The target is the bacterial endoribonuclease YbeY.

Target sequence: MSNTCVINYSVPVSLNFDTELFVNYLCTSLTITNSFFEFTFVSVPAICDMHRVQLNDASETDIITFNLTEAPLSTLSGLIGDIYICPDIANHHARELNHSLDIEIQTLITHGILHILGYDDQNVADKKLMFAKQDHLVANYQ

Starting minibinder sequence: MLVIESEGPHELPPEVREYLVRRYARARGISEEEALRRILRFIFRPEDGKLKVLAFEPGEPEPVEITIPVRVG

Here is the predicted structure of the unmutated complex.
């Protein structure tokens, strides 16, 4: 099982967990193999600019997930994800939800990977399944 | 349909740019280095849950269309 995780910091973020280790835990738990995930922490202006330039919407968002998978080896193998997370917006949401930034970032990382796996949050039934899965994975890591 | 133009592959996030160049190269049967030299612009057409990208070069009547699933939030 050979997966690659790259973490880029365009802005500083202070986390009390190892991001690469957490991604490794997710891949093991989800039986993901031969996949590549790159996460980039970006500023509020940067993520809004990405939203505007590429999706014609300048509104704030905490995460943007690009699924760059071309020819997967299976549903769980040969995946390529490029994920952008705004830690300042995530911190705001963590405060509203009354949990730590660590938990919120872990939740966003999980959310991005589940989306690459084909989970969907657009209808009520799919959202329930996706959020149950992501809550379980984050809780299990603690 | 809302169209957003870019000034070629050097203005995109590196991973997205590399992906688009690779997809263009494959579609045209050329190397990635040659694809990078040929592409004049990308036109981005956001759609619900995905980003359609039209890649253009001089003298080609049809662009290469590339679709990237994208989620915001």

The structures here are computed rather than measured, so read every effect on binding as a prediction.

The first design makes two mutations in the starting binder, P13D and P69Y. Pro13, in a loop, only grazes the target's Tyr84, while Pro69, in the third strand, packs against the target's Asn67 and shares a backbone hydrogen bond with it. The design performs about the same in silico, and the starting binder remains the template. Asp13 hydrogen-bonds to and packs on Tyr84 but brings a negative charge near the target's Asp82. Tyr69 keeps the backbone bond and loses the packing. These gains and losses may simply cancel.

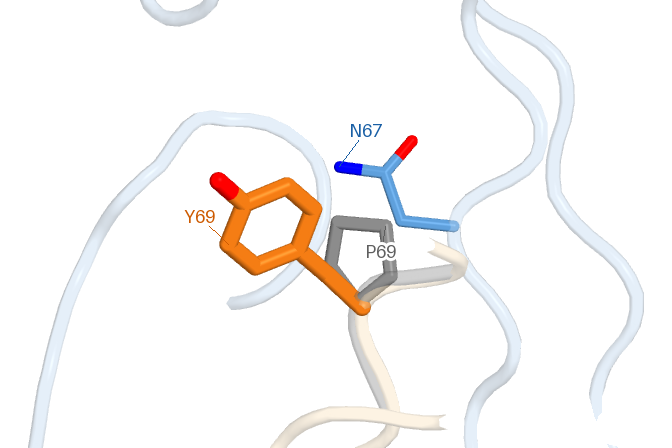
P69Y beside the target's Asn67, with the old side chain in gray, the new one in orange and target residues in blue. The close-ups each come from a single predicted structure, whose polar contacts are dashed; a bond that most other predictions lack is treated as absent in the text.

The next design combines P69R with R71K. Like Pro69, Arg71 pairs with the target through its backbone, in this case at Thr65. It also packs on the target's His115 and forms a salt bridge with Asp120. The result is a poorer predicted binder, with no reliable pose from which to read contacts. Lysine keeps the charge but lacks arginine's reach and flat guanidinium group, which might matter, though either mutation could be responsible.

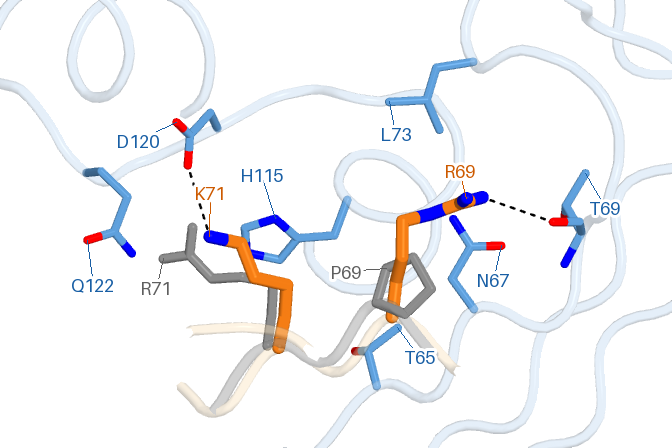
R71K and P69R, with the target's Thr65, Asn67, His115 and Asp120.

R71Y, tried alone, puts an aromatic ring in place of the arginine that reaches the target's His115 and Asp120. This design underperforms in silico, and its placement on the target is uncertain. Tyrosine cannot form the salt bridge, and in this template perhaps nothing makes up for that loss.

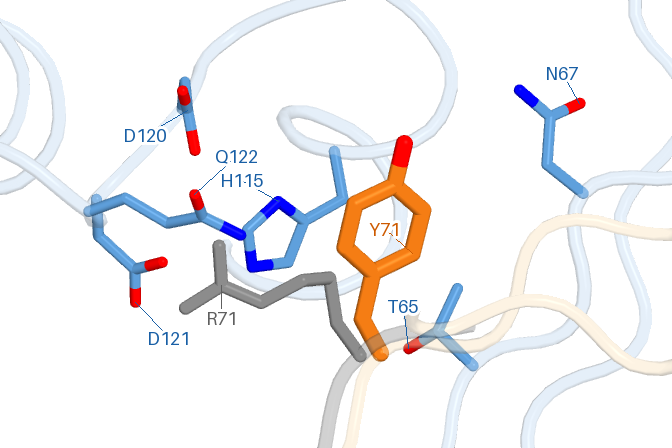
R71Y among the target's Thr65, His115 and Asp120.

V16W enlarges a residue in the binder's first helix, where valine packs on the target's Phe66. The design is a better predicted binder and becomes the template. Trp16 still meets Phe66, extends to the target's Leu68 and hydrogen-bonds to its Asp82. Tryptophan probably suits this spot because its broad ring covers a hydrophobic patch while its ring NH serves the acid alongside. The binder's N-terminus also engages: the backbone of Met1 hydrogen-bonds to the target's Gln54 and Tyr84, and Leu2 packs on the target's Val53.

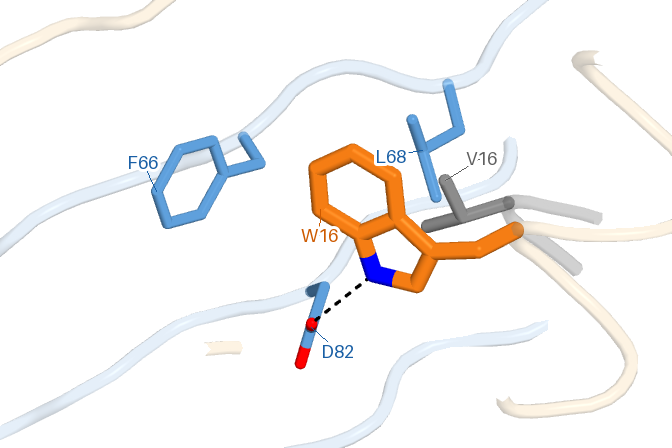
V16W with the target's Phe66, Leu68 and Asp82, the old binder laid onto the new pose.

E18D and R23Y both alter that same helix. Glu18 has no consistent contact with the target, and Arg23 just brushes the target's Glu70. In silico the pair underperforms by a wide margin, leaving no trustworthy pose. Such light contacts do not explain the drop. Aspartate is less comfortable in a helix than glutamate, and tyrosine removes a positive charge near an acid, but both explanations are conjecture.

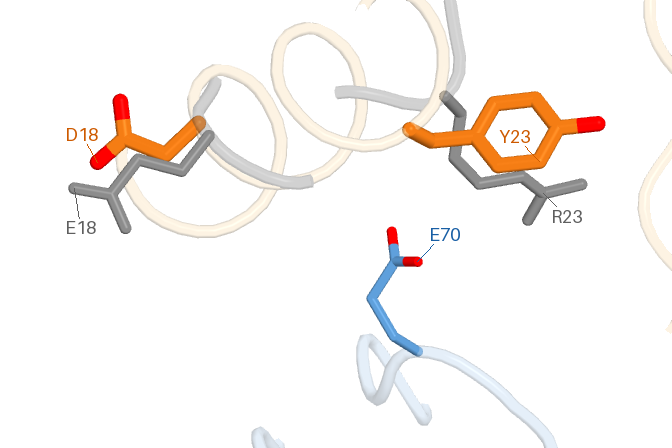
R23Y and E18D near the target's Glu70, the variant laid onto the template's pose.

Next come V3E and V70I. Val3, in the N-terminal loop, hydrogen-bonds through its backbone to the target's Gln54, and Val70, in the third strand, packs on the target's Leu55 and Phe66. This is a poorer predicted binder than the template. Glu3 makes no lasting contact, Ile70 keeps only Phe66, and the binder's Met1 loses its hydrogen bonds. The added charge may unsettle the N-terminus, or the larger isoleucine may fit less neatly.

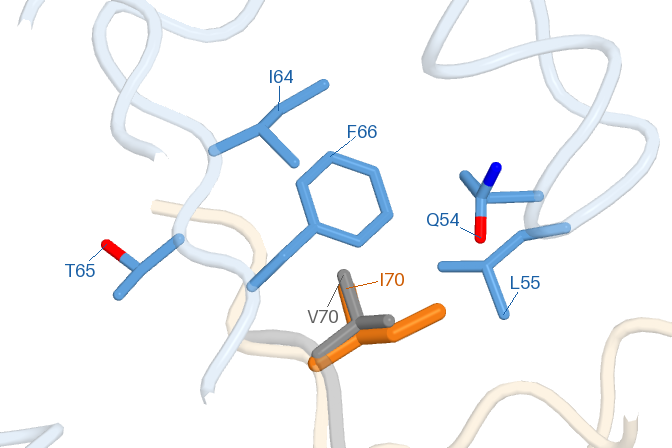
V70I beside the target's Leu55 and Phe66.

Another design introduces two aromatic residues, R22Y and G73F. Arg22 lies against the target's Glu70. Gly73, the binder's C-terminal residue, uses its backbone to hydrogen-bond to the target's Thr61, Ile63 and His111. The design is a much poorer predicted binder and has no dependable pose. A glycine held so closely may have no room for a ring, although the charge lost beside Glu70 could also contribute.

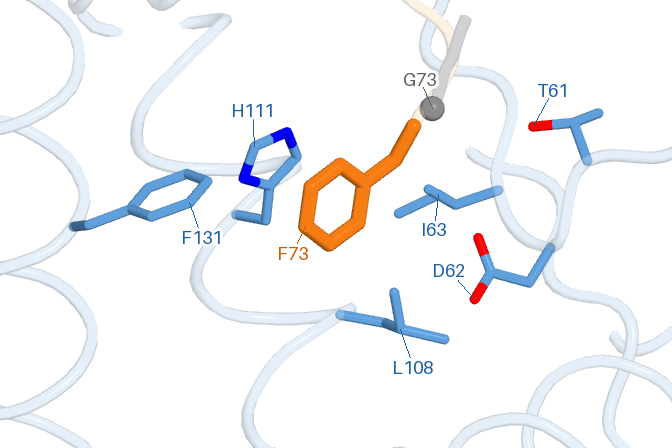
G73F among the target's Thr61, Ile63 and His111.

R23K and K50Y change two residues at the margins of the interface. Arg23 lightly touches the target's Glu70, and Lys50, in the second strand, skims the target's Gln54 and Leu55. The design underperforms badly in silico and cannot be placed with confidence. The contacts offer little explanation, but since position 23 stays positive, loss of charge there cannot be the cause.

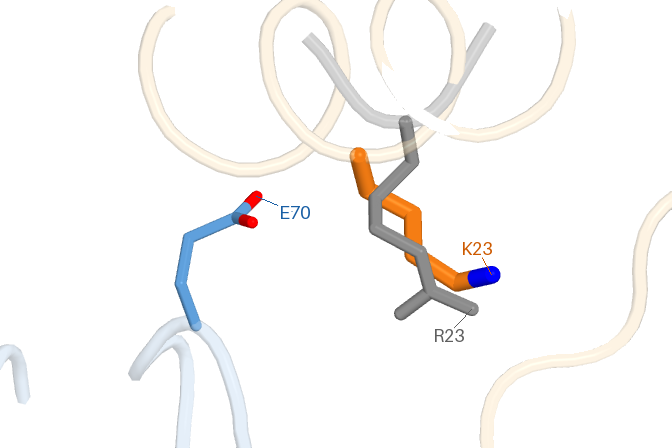
R23K near the target's Glu70, the variant laid onto the template's pose.

L2K is then paired with P69Q. Leu2 packs on the target's helical residues Asp49, Met50 and Val53, while Pro69 rests on the target's Asn67. A poorer predicted binder results. Lys2 finds no stable partner, and the neighboring Met1 and Val3 lose their hydrogen bonds to the target. Gln69 keeps only the backbone bond, just as Tyr69 does in the first design at no net cost. That suggests, without proving it, that the larger loss is the hydrophobic anchor at position 2.

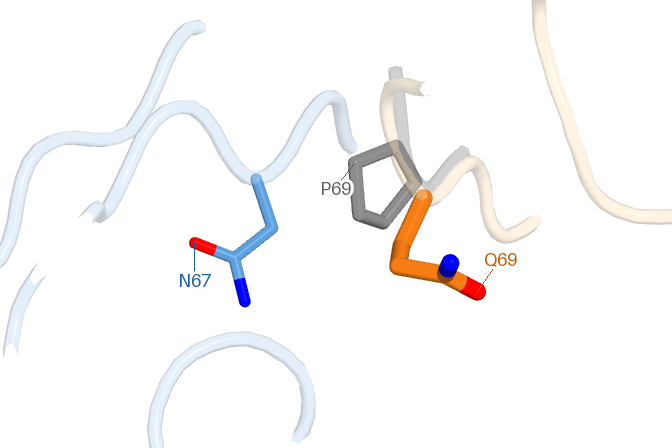
P69Q beside the target's Asn67.

A55R, on its own, replaces a small second-strand residue that makes no regular contact with the target. The design falls far below the template in silico, with no convincing pose. No lost contact accounts for this. A long, charged side chain may disturb the binder's own packing or obstruct its approach to the target.

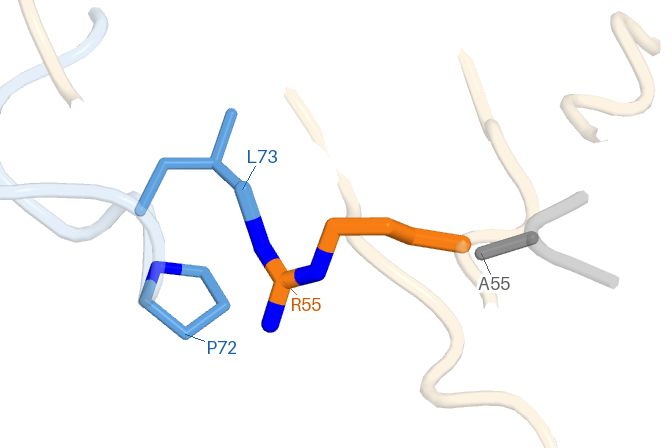
A55R with the target's Pro72 and Leu73.

Y19K and R26Y return to the first helix, where Tyr19 packs on the target's Leu68 and Arg26 forms a salt bridge with the target's Glu70. The combination is a poorer predicted binder. Lys19 still packs on Leu68 and adds a hydrogen bond to the backbone of the target's Thr69, but Tyr26 no longer engages the target, and the bonds from the binder's Met1 and Val3 disappear. The broken salt bridge is a plausible cause, though neither mutation is tested alone.

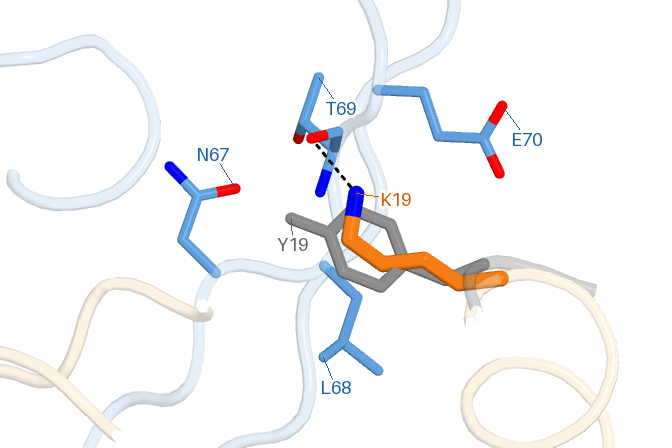
Y19K with the target's Leu68, Thr69 and Glu70.

The following design carries E15R and L51I. Glu15, in the first helix, packs on the target's Phe36, Leu68 and Ile80, with its charge close to the target's Glu38 and Asp82. Leu51, in the second strand, packs on the target's Gln54 and Phe66. This design outperforms the template in silico, and both mutations are carried forward. Arg15 packs on Phe36 and Ile80, and Ile51 keeps the same partners as leucine. No new salt bridge appears, so relief of repulsion between acids is the likeliest reason, although isoleucine's preference for strands may help too.

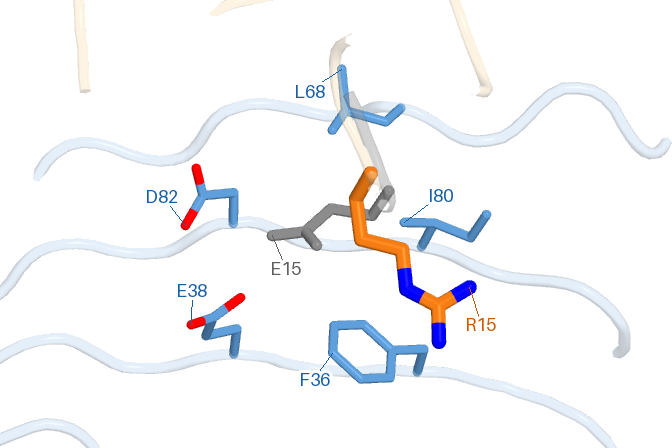
E15R among the target's Phe36, Glu38, Ile80 and Asp82.

On this new template, A55R and R71Y are tried together. Ala55 still has no steady partner, and Arg71 still contacts the target's Thr65, His115 and Asp120. The design is a far poorer predicted binder. Tyr71 keeps the backbone bond to Thr65 and packs on Thr65 and His115, but the salt bridge is gone. Arg55 gains nothing, the pose shifts, and the binder's Leu2 leaves the target's Val53. Given its large penalty when tried alone, A55R probably accounts for much of the damage.

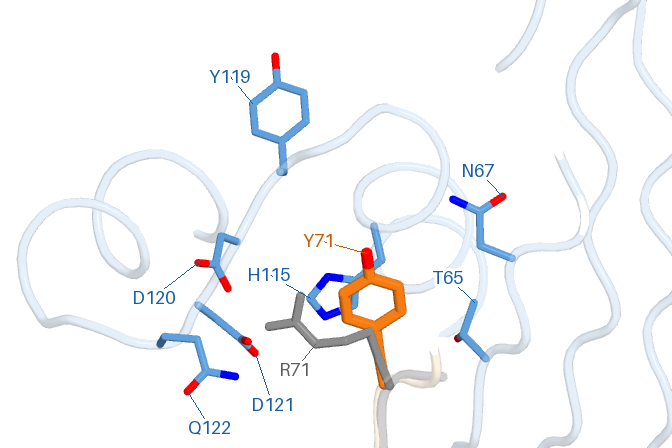
R71Y with the target's Thr65, His115 and Asp120, in the design that also carries A55R.

R71Y is next combined with R23Y. Arg71 holds the salt bridge to the target's Asp120, while Arg23 grazes the target's Thr69 and Glu70. In silico, this design underperforms. Tyr71 again packs on the target's Thr65 and His115, and Tyr23 makes no persistent contact. Removing two positive charges from beside acidic target residues may cost more than the new packing returns.

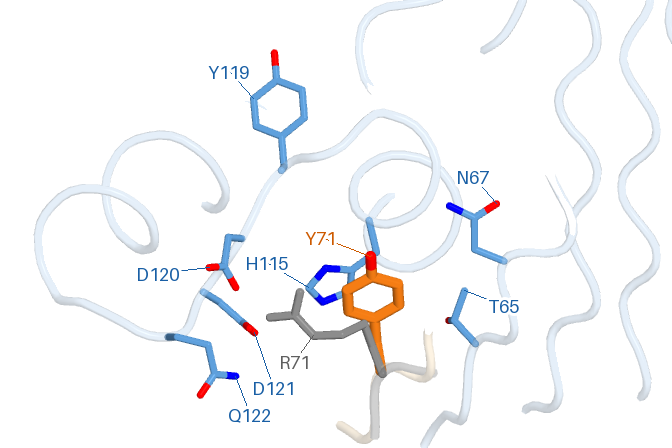
R71Y near the target's Thr65, His115 and Asp120, in the design that also carries R23Y.

H10F and R23Y change a loop histidine with no settled contact and the arginine at the edge of the target's Thr69 and Glu70. The outcome is a poorer predicted binder. Phe10 packs on the target's Val53 and Gln54, Tyr23 packs on Glu70, and the binder's Arg15 gains a salt bridge with the target's Glu38. However, the binder's Leu2 loses Val53, its Arg22 loses Glu70, and its Met1 loses the bond to the target's Tyr84. The new rings may be displacing useful contacts, a reminder that added contacts need not improve a design.

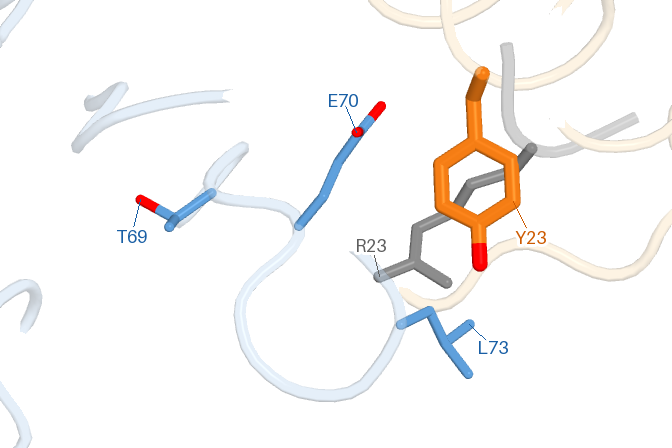
R23Y beside the target's Thr69 and Glu70.

Y19V and R71Y move a tyrosine out of the helix and another into the third strand. Tyr19 packs on the target's Leu68 and Glu70, and Arg71 contacts the target's Thr65, His115 and Asp120. The design outperforms in silico and becomes the template, keeping both mutations. Val19 retains Leu68, Tyr71 packs on Thr65 and His115 with its backbone bond intact, and the binder's Arg23 now hydrogen-bonds to the target's backbone at Leu68 and Thr69. The smaller valine may open a path for Arg23. Because every earlier design with R71Y underperforms, the gain probably comes from Y19V or from the combination.

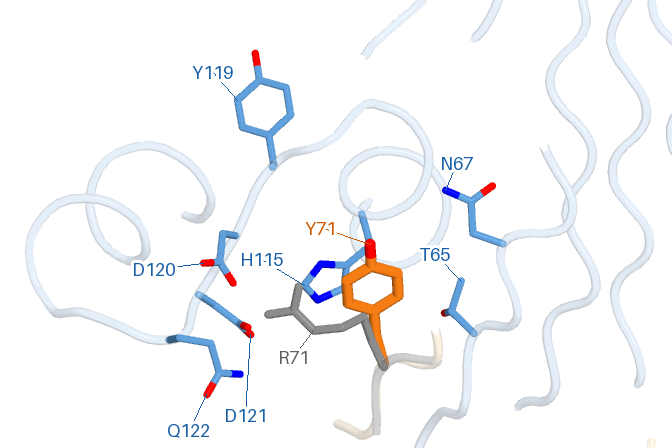
R71Y with the target's Thr65, His115 and Asp120, in the design that also carries Y19V.

V19Y restores the tyrosine where Val19 packs on the target's Leu68, and G49N changes a loop glycine with no consistent target contact. The design is a poorer predicted binder, so the template stands. Tyr19 packs on Leu68 and hydrogen-bonds to its backbone, while Asn49 only brushes the target's Gln122. The binder's Ile68 gains the target's Phe66, but Met1 and Leu2 lose contacts with the target's Asp49, Met50 and Gln54. This fits a preference for valine at position 19, though losing a flexible glycine could also matter.

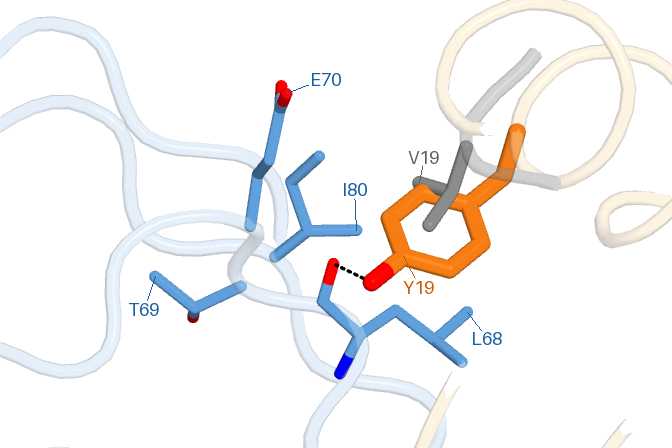
V19Y with the target's Leu68, Thr69 and Glu70.

The best design overall therefore carries E15R, V16W, Y19V, L51I and R71Y. It is a far better predicted binder than the starting sequence, and its interface is modeled with confidence.

Final sequence: MLVIESEGPHELPPRWREVLVRRYARARGISEEEALRRILRFIFRPEDGKIKVLAFEPGEPEPVEITIPVYVG

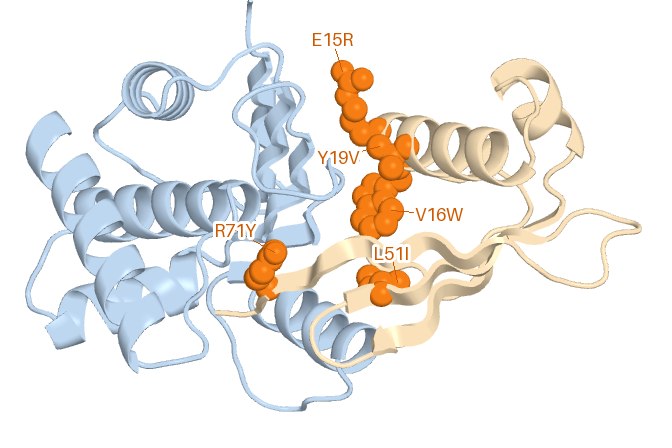
The whole final complex, with the target in pale blue, the binder in pale orange and the side chains that differ from the start as orange spheres.

For this target, the predictions favor a binder whose third strand pairs with the target's backbone at Ile63, Thr65 and Asn67 through binder positions 73, 71 and 69. Along that strand they favor valines at 70 and 72 against the target's Phe66, His51 and Leu55, and a terminal glycine. Tyrosine at 71 is favored only alongside valine at 19; in the other settings tried, designs with arginine fare better.

In the helix, the clearest predicted gain is tryptophan at 16, covering the target's Phe66 and Leu68 and bonding to Asp82. The favored neighbors are arginine at 15, a small hydrophobic residue at 19, and arginines at 22, 23 and 26 facing the target's Leu68 to Glu70 loop. Leu2 and Ile51 of the binder add hydrophobic packing near the target's Val53 and Gln54.

The predictions argue against arginine at 55 and, less directly because those mutations come in pairs, against an acid at 15, new charges at 2 or 3, a ring at 73 and replacing the helix arginines.